The target is a bacterial transcriptional regulator of the HxlR family, or possibly one domain of it.

Target sequence: MLSNGKCPKNILSIKDALEAVEGRWKLLILFSLSTGTKRFKELGREVSWITDKTLSRELKLLESNKLITRKVFDTFPPAVEYTITEHGKSLEKVIEELHYWGLAHRKEVLGK

Starting binder sequence: SHERAVERALRIAESTGTPVSAEVADQLREYLARHGDDDRGRELADAIDRWFEDDDDDDDPEDFIDFLLARLN

The predicted pose of the binder on its target:
């Protein structure tokens, strides 16, 4: 509760959240995966302007934070699929709040 | 051209020295035998070229090997 003017716990937890989802791409990738399991090329098509090198790096970071899983199928050629986890889905409320805050922010800055 | 891009990828996979890289090298050779002259072979070669033209400083060969594994299908 912020009424006493101190939030040391909130500062540390906010830092952890930013490290997990910060940057231009992580939430966009999670949004793409919220509609179902995808392969690398499908993700590259859905997340506009991301390069393959950036996508590969972002997927590893999302996996290391347990927001997605990567599955390799023993087929020929091998199929690799990416799936959002329940932990990744728990970000839905955070994304929704960012959306509403972004709308209000845009109106404040641009007068629309 | 596309042969040079795929030969570069093969050299990296063969020289990386992990079990995953050896498997990727085998898969890459077989992919080329199946698709070397078609649109899928050219698409792979173009993707390899774009990987190395990207100015991002990630040049870890194991990251490239992981990308190849995901991209082959």
């Amino acid at each position: 509760m912020l009424s006493n003017g101190k939030c040391p716990k909130n500062i540390l937890s906010i830092k952890d959240a930013l490290e997990a989802v910060e940057g231009r791409w992580k939430l966009l990738i999670l949004f793409s995966l919220s509609t179902g399991t995808k392969r690398f090329k499908e993700l590259g098509r859905e997340v506009s302007w991301i390069t393959d090198k950036t996508l590969s790096r972002e997927l590893k970071l999302l996996e290391s934070n347990k927001l997605i899983t990567r599955k390799v199928f023993d087929t020929f050629p091998p199929a690799v699929e990416y799936t959002i986890t329940e932990h990744g889905k728990s970000l839905e409320k955070v994304i929704e709040e960012l959306h509403y805050w972004g709308l209000a922010h845009r109106k404040e800055v641009l007068g629309k | 051209s596309h042969e040079r891009a795929v030969e570069r990828a093969l050299r990296i996979a063969e020289s990386t020295g992990t079990p995953v890289s050896a498997e990727v090298a085998d898969q890459l050779r077989e992919y080329l035998a199946r698709h070397g002259d078609d649109d899928r072979g050219r698409e792979l070669a173009d993707a390899i070229d774009r990987w190395f033209e990207d100015d991002d400083d990630d040049d870890d060969p194991e990251d490239f090997i992981d990308f190849l594994l995901a991209r082959l299908n």

All structures and outcomes described here came from a structural model, so they are plausible predictions that no experiment has checked.

The first variant put arginine in place of Phe67, a residue in the binder's fourth helix that lay against the target's Phe40 and Asp52. It underperformed the starting design in silico by a wide margin, and the model could not place it reliably on the target. A nearby aspartate might have suited arginine, but the loss of nonpolar contact with Phe40 probably mattered more.

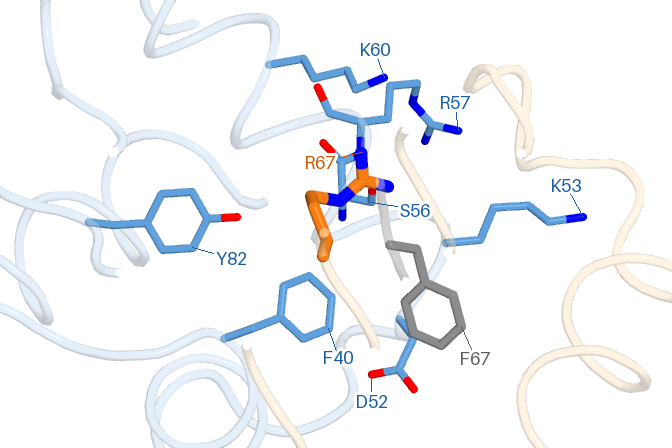
Arginine in place of Phe67, overlaid on the earlier pose near Phe40 and Asp52, with the old side chain gray, the new one orange and target residues blue. Here and below, any dashes link polar atoms that lie close in one sampled model; some don't hold up in repeat predictions, and the text doesn't count them.

Leucine in place of Phe67 changed the same contact with the target's Phe40 and Asp52. Predicted binding stayed about level, and the starting design remained the running best. Leucine reached both residues, with some contacts gained and others lost elsewhere. The site apparently needed a hydrophobic side chain, though not necessarily an aromatic one.

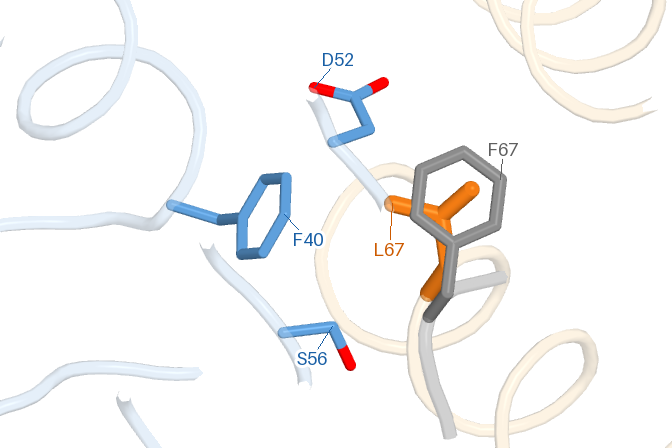
Leucine in place of Phe67, beside the target's Phe40, Asp52 and Ser56.

At the binder's C-terminus, leucine went in place of Asn73, which had rested on the target's Pro77. This swap was predicted to weaken binding. The leucine only grazed Arg39, Lys41 and the stretch from Pro77 to Val80. It likely gave up the amide's capacity for hydrogen bonding without finding a snug nonpolar site in return.

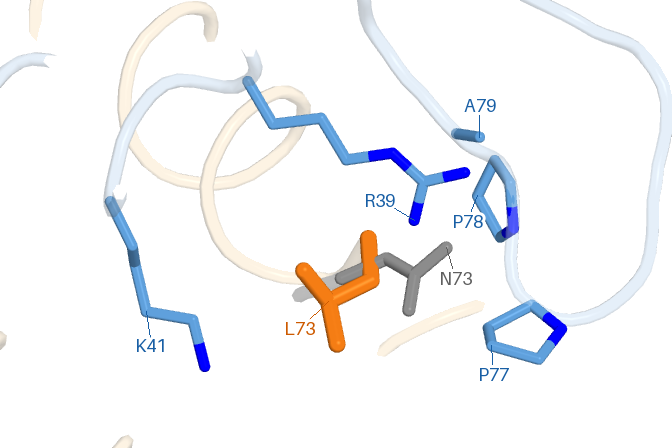
Leucine in place of Asn73, near the target's Arg39, Lys41, Pro77, Pro78 and Ala79.

Next came histidine in place of Ala70, whose methyl group pointed from the fourth helix toward the target's Phe40 and Val80. The variant badly underperformed in silico, and no dependable bound arrangement emerged. Alanine probably let the helix approach closely, leaving too little room for a larger, more polar ring.

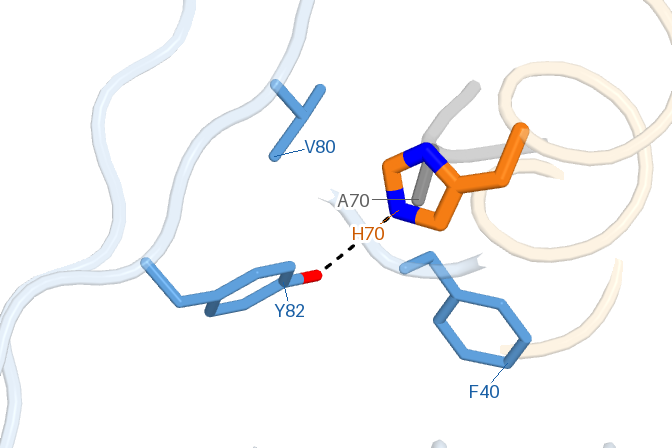
Histidine in place of Ala70, with the target's Phe40, Val80 and Tyr82.

In the binder's second helix, methionine in place of Arg34 altered a residue that touched the target's Phe76. The model saw little difference, so the swap was not kept. Methionine made no lasting contact with the target, which suggested that the original contact had contributed little.

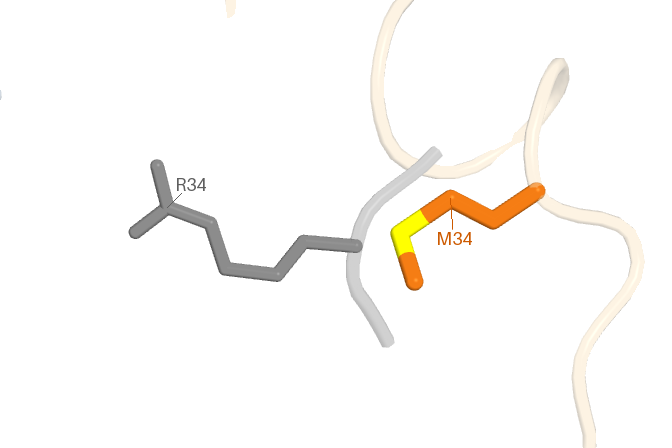
Methionine in place of Arg34, with the old binder overlaid on the new pose and no target residue close enough to show.

One helical turn away, arginine was tried in place of Glu30, another binder residue touching the target's Phe76. Predicted binding was essentially unchanged, and the starting design stayed on. Arginine met the same ring, so in this setting the contact seemed indifferent to the sign of the charge.

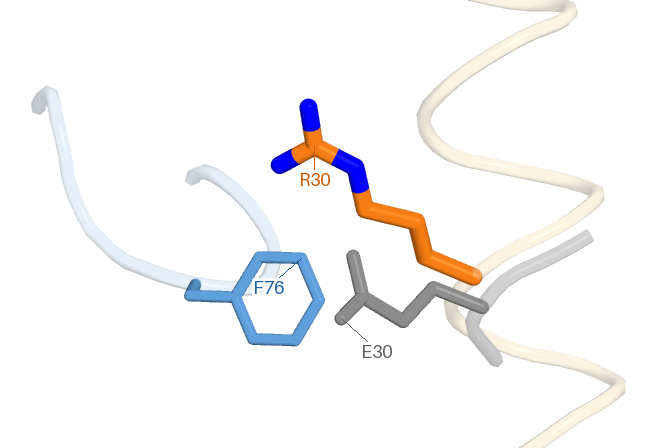
Arginine in place of Glu30, beside the target's Phe76.

The following variant had tyrosine in place of Asp57, which sat in the acidic loop between the binder's third and fourth helices and had no stable contact with the target. It outperformed the starting design in silico and became the running best. The tyrosine lay against the target's Lys53, Thr54 and Arg57, although the binder's Asp56, Asp66 and Leu69 each lost a contact. An aromatic ring can cover the long aliphatic stems of lysine and arginine, a plausible source of the gain.

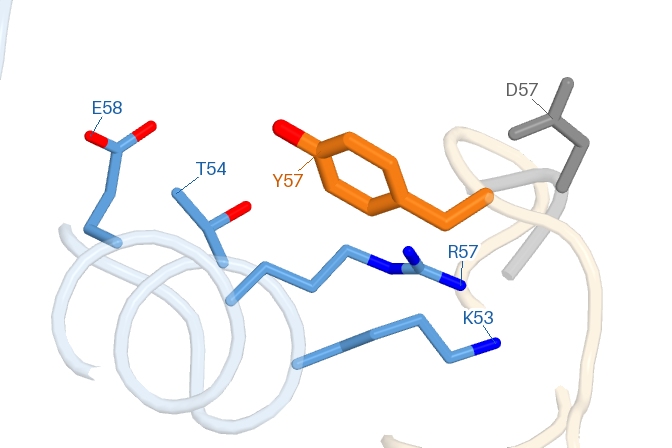
Tyrosine in place of Asp57, among the target's Lys53, Thr54, Arg57 and Glu58.

One variant combined histidine in place of Phe67, glutamate in place of Ala70 and aspartate in place of Asn73. In the running best, Phe67 touched the target's Phe40 and Asp52, Ala70 touched Phe40 and Val80, and Asn73 touched Pro78 while hydrogen-bonding through its backbone to Arg39. The combination was predicted to weaken binding sharply, and its position on the target was uncertain. No single swap could be blamed, but polar groups at 67 and 70 would both have faced a largely hydrophobic patch.

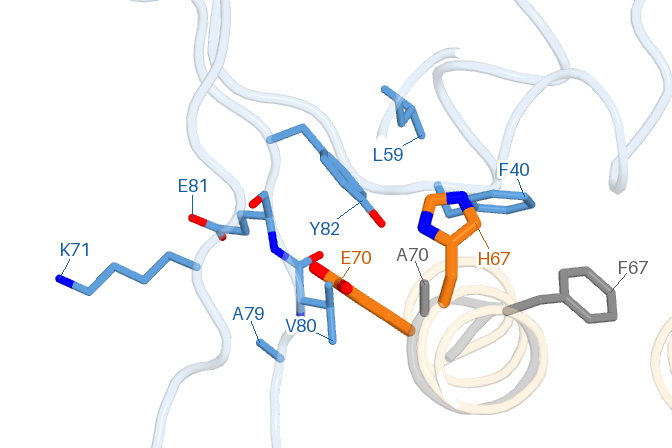
Histidine in place of Phe67 and glutamate in place of Ala70, overlaid on the earlier pose near the target's Phe40, Val80 and Tyr82.

Another set put tyrosine in place of Asp54, tyrosine in place of Leu69 and asparagine in place of Arg71. The loop residue Asp54 had hydrogen-bonded to the target's Thr51 and Lys53. In the fourth helix, Leu69 had met Val72 and Val80, and Arg71 had met Phe40 and Lys41. This variant severely underperformed the running best in silico, yielding no trustworthy complex. A lost hydrogen bond, crowding near the valines or poorer coverage of Phe40 could each have contributed.

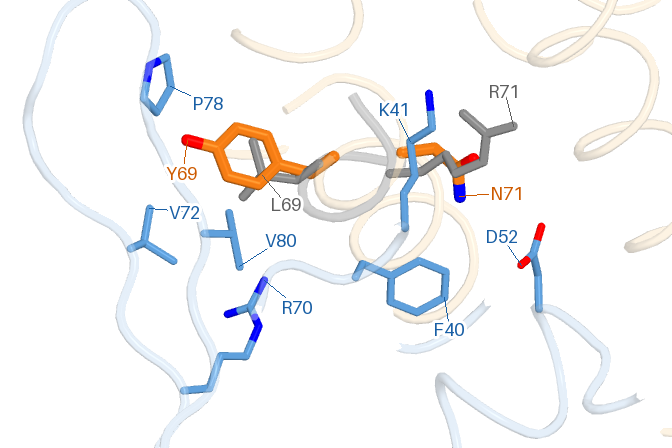
Tyrosine in place of Leu69 and asparagine in place of Arg71, overlaid on the earlier pose near the target's Phe40, Lys41, Val72 and Val80.

Tyrosine in place of Arg71 was then tried alone. The arginine had lain against the target's Phe40 and Lys41, with its positive charge close to the lysine's. The swap was predicted to strengthen binding and was carried forward alongside Tyr57. Tyrosine kept both contacts, while the binder's Ala70 reached Tyr82, Asp63 settled against Lys60, and Asp66 gained a backbone hydrogen bond to Arg70. The neutral ring probably relieved repulsion while offering a broad face to Phe40 and the lysine's stem.

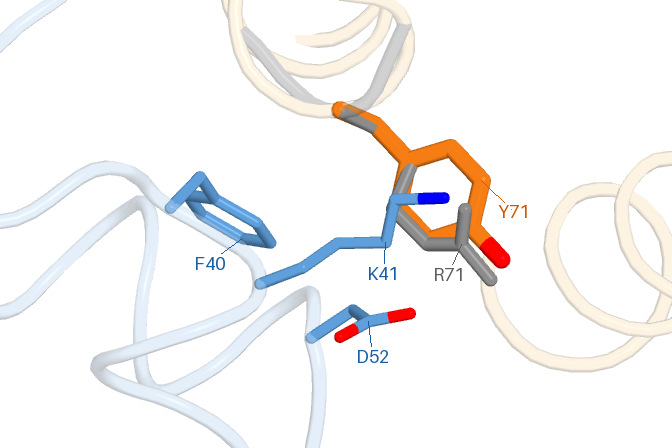
Tyrosine in place of Arg71, with the target's Phe40, Lys41 and Asp52.

Back in the second helix, histidine went in place of Gln27, which only brushed the target's Pro78. The result underperformed the running best in silico. Histidine made fuller contact with Pro78 and the binder's Glu30 reached Phe76, but Glu23 lost Pro78, Ala70 lost Tyr82, and Asp66 lost its hydrogen bond to Arg70. Those losses may have outweighed the local gain.

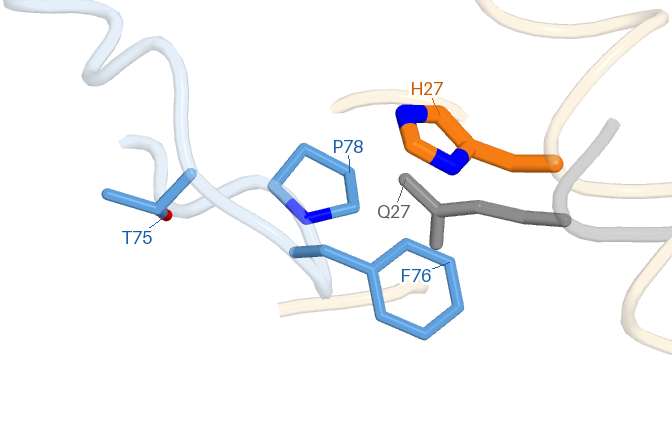
Histidine in place of Gln27, near the target's Thr75, Phe76 and Pro78.

Methionine in place of Tyr71 revisited the contact with the target's Phe40 and Lys41. Binding was predicted to weaken, so tyrosine stayed. Methionine touched both residues, and the binder's Gln27 and Glu43 gained contacts, but the links from Asp66 to Arg70 and from Ala70 to Tyr82 disappeared. Since methionine is also neutral, tyrosine's advantage likely involved its ring as well as its lack of charge.

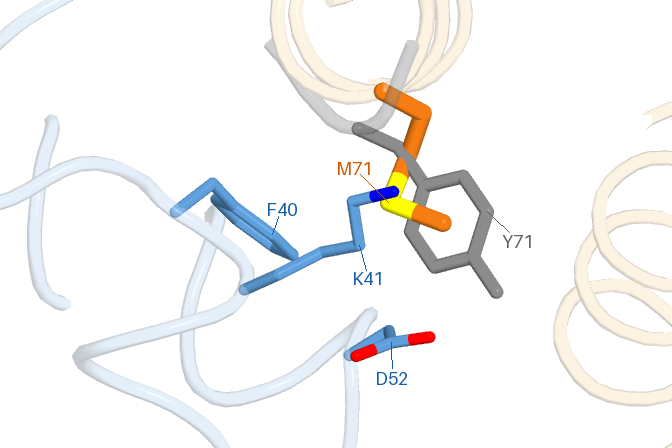
Methionine in place of Tyr71, with the target's Phe40, Lys41 and Asp52.

Glutamine in place of Asp66 changed a fourth-helix residue that formed a salt bridge with the target's Lys60 and a backbone hydrogen bond with Arg70. The variant ran about even with the running best in silico and was not adopted. Glutamine kept the backbone bond and added a side-chain hydrogen bond to Arg70, which may have offset the missing salt bridge.

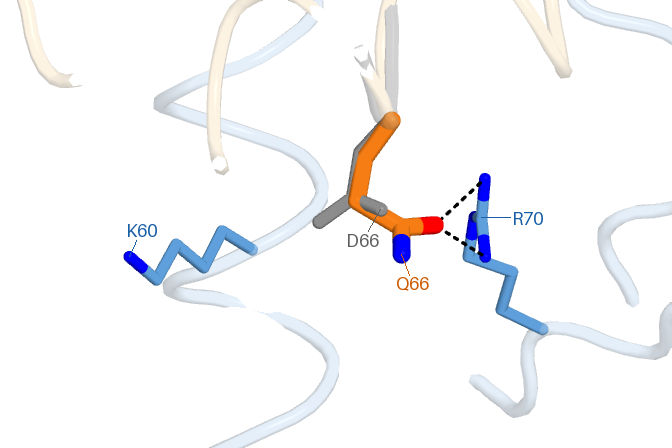
Glutamine in place of Asp66, near the target's Lys60 and Arg70.

Aspartate in place of Tyr57 restored the original loop residue, removing a ring that touched the target's Lys53, Thr54 and Arg57. Predicted binding hardly moved, and the running best kept its tyrosine. The aspartate made no persistent contact, the binder's Asp54 lost its hydrogen bond to Thr51, and Asn73 reached Ala79. The contacts did not explain the tie, which cast doubt on how much Tyr57 added once Tyr71 was present.

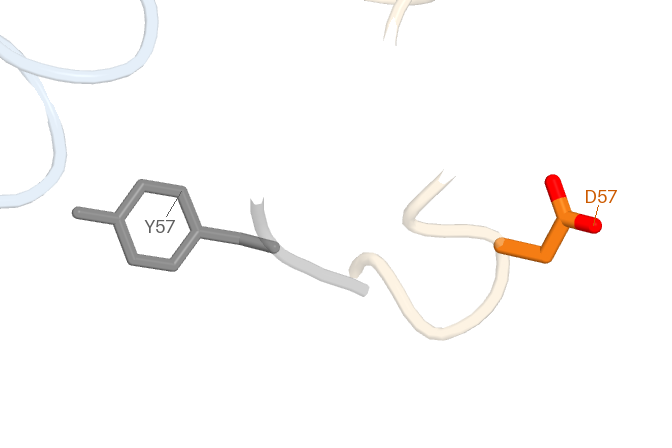
Aspartate in place of Tyr57, with the old binder overlaid on the new pose and no target residue near enough to draw.

Tyrosine in place of Glu23, alanine in place of Asp63 and arginine in place of Ala70 were introduced together. Glu23 had touched the target's Pro78, Asp63 had formed a salt bridge with Lys60, and Ala70 had nestled against Phe40, Val80 and Tyr82. In silico the variant underperformed heavily, with no credible placement on the target. Crowding at position 70 would fit the earlier histidine result, although the other swaps could have shared the blame.

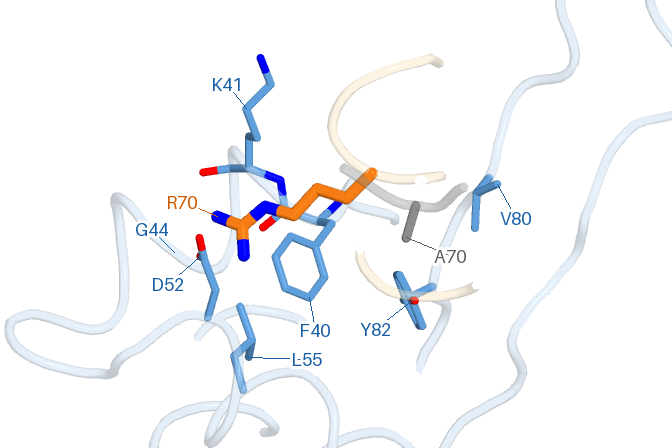
Arginine in place of Ala70, overlaid on the earlier pose near the target's Phe40, Val80 and Tyr82.

Lysine in place of Phe67 returned to the site against the target's Phe40 and Asp52. It was predicted to weaken binding greatly, and the model could not settle on a complex. As with arginine, the chance to pair with Asp52 apparently did not repay the cost of putting a charge beside Phe40.

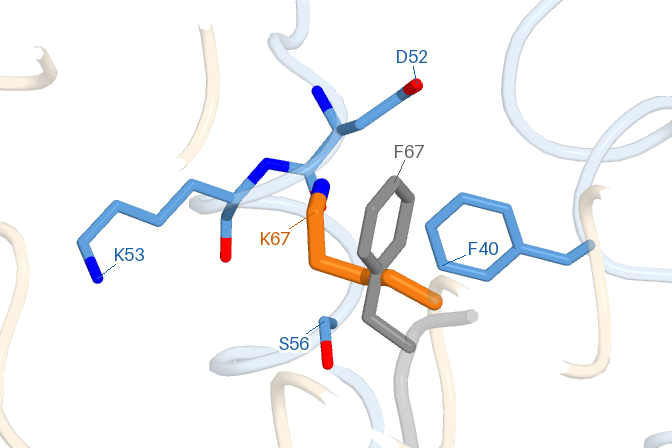
Lysine in place of Phe67, with the target's Phe40, Asp52, Lys53 and Ser56.

In the third helix, aspartate went in place of Trp51, which lay across the target's Asp52, Lys53 and Ser56 and made a backbone hydrogen bond to Lys53. This variant underperformed drastically in silico and left the binding geometry unresolved. Aspartate would have removed a broad contact surface and brought a negative charge near Asp52. The tryptophan may also have supported the binder's own fold.

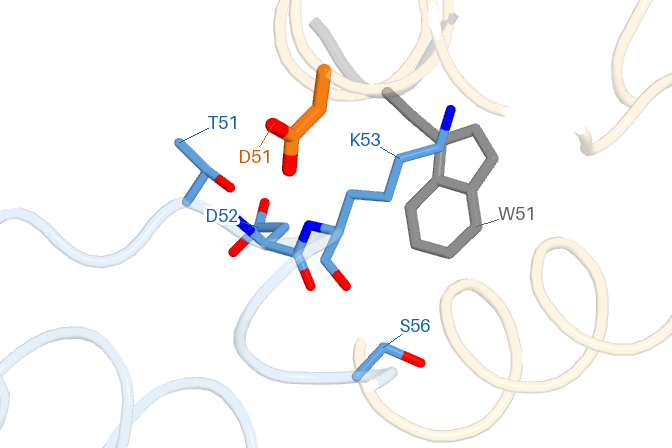
Aspartate in place of Trp51, overlaid on the earlier pose near the target's Thr51, Asp52, Lys53 and Ser56.

A further variant joined histidine in place of Gln27, arginine in place of Glu30 and threonine in place of Asp60. Gln27 had only skimmed the target's Pro78, and neither Glu30 nor the loop residue Asp60 had a consistent contact in the running best. Together the swaps were predicted to strengthen binding, and all were kept. His27 met Pro77 and Arg30 met Phe76, while Thr60 stayed clear of the target. The binder's loop gained hydrogen bonds from Asp56 to Thr54 and from Tyr57 to the backbone of Lys53, although Trp51, Asp63 and Asp66 each lost an interaction. Alone, His27 had underperformed and Arg30 had been neutral in an earlier design, while Thr60 was never isolated, so the credit belonged to the combination.

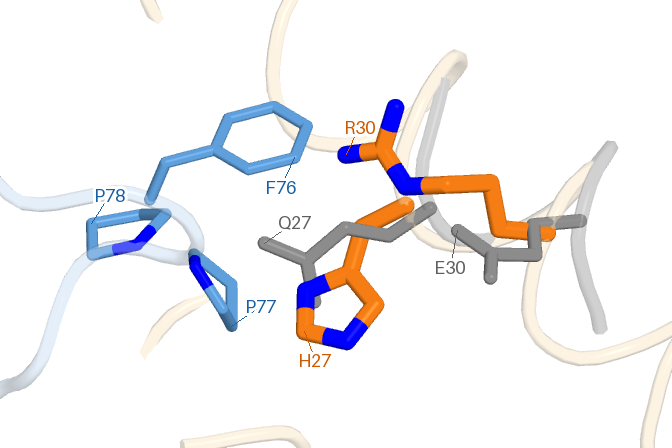
Histidine in place of Gln27 and arginine in place of Glu30, beside the target's Phe76, Pro77 and Pro78.

That variant, carrying His27, Arg30, Tyr57, Thr60 and Tyr71, was the best overall. It far outperformed the starting design in silico, and its interface was predicted with confidence.

Final binder sequence: SHERAVERALRIAESTGTPVSAEVADHLRRYLARHGDDDRGRELADAIDRWFEDDDYDDTPEDFIDFLLAYLN

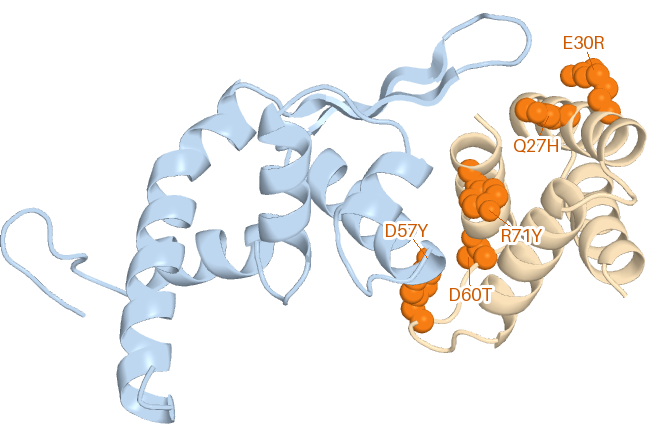
The final complex, with the target pale blue, the binder pale orange and the side chains that differ from the start shown as orange spheres.

For this target, the predictions favored a close, largely nonpolar fit around its Phe40. On the binder, that meant phenylalanine or leucine at 67, a small alanine at 70 facing Phe40 and Val80, and tyrosine at 71 against Phe40 and Lys41. Leu69 extended the patch to Val72, Pro78 and Val80, though it was never changed alone. Trp51 appeared to be another anchor, covering the target's Asp52, Lys53 and Ser56.

Around this core, the favored design offered acidic and hydrogen-bonding groups: Asp54, Asp56 and Asp59 toward the target's Thr51, Lys53 and Thr54, Asp63 and Asp66 toward Lys60, and Asn73 toward Arg39 and Pro78. Glutamine was tolerated at 66, and tyrosine at 57 helped in one setting but seemed dispensable in another. His27 and Arg30, facing the target's Pro77 and Phe76, were favored only in combination with Thr60. The predictions argued most strongly against a positive charge at 67, bulk at 70 and aspartate at 51, and less strongly against arginine or methionine at 71 and leucine at 73.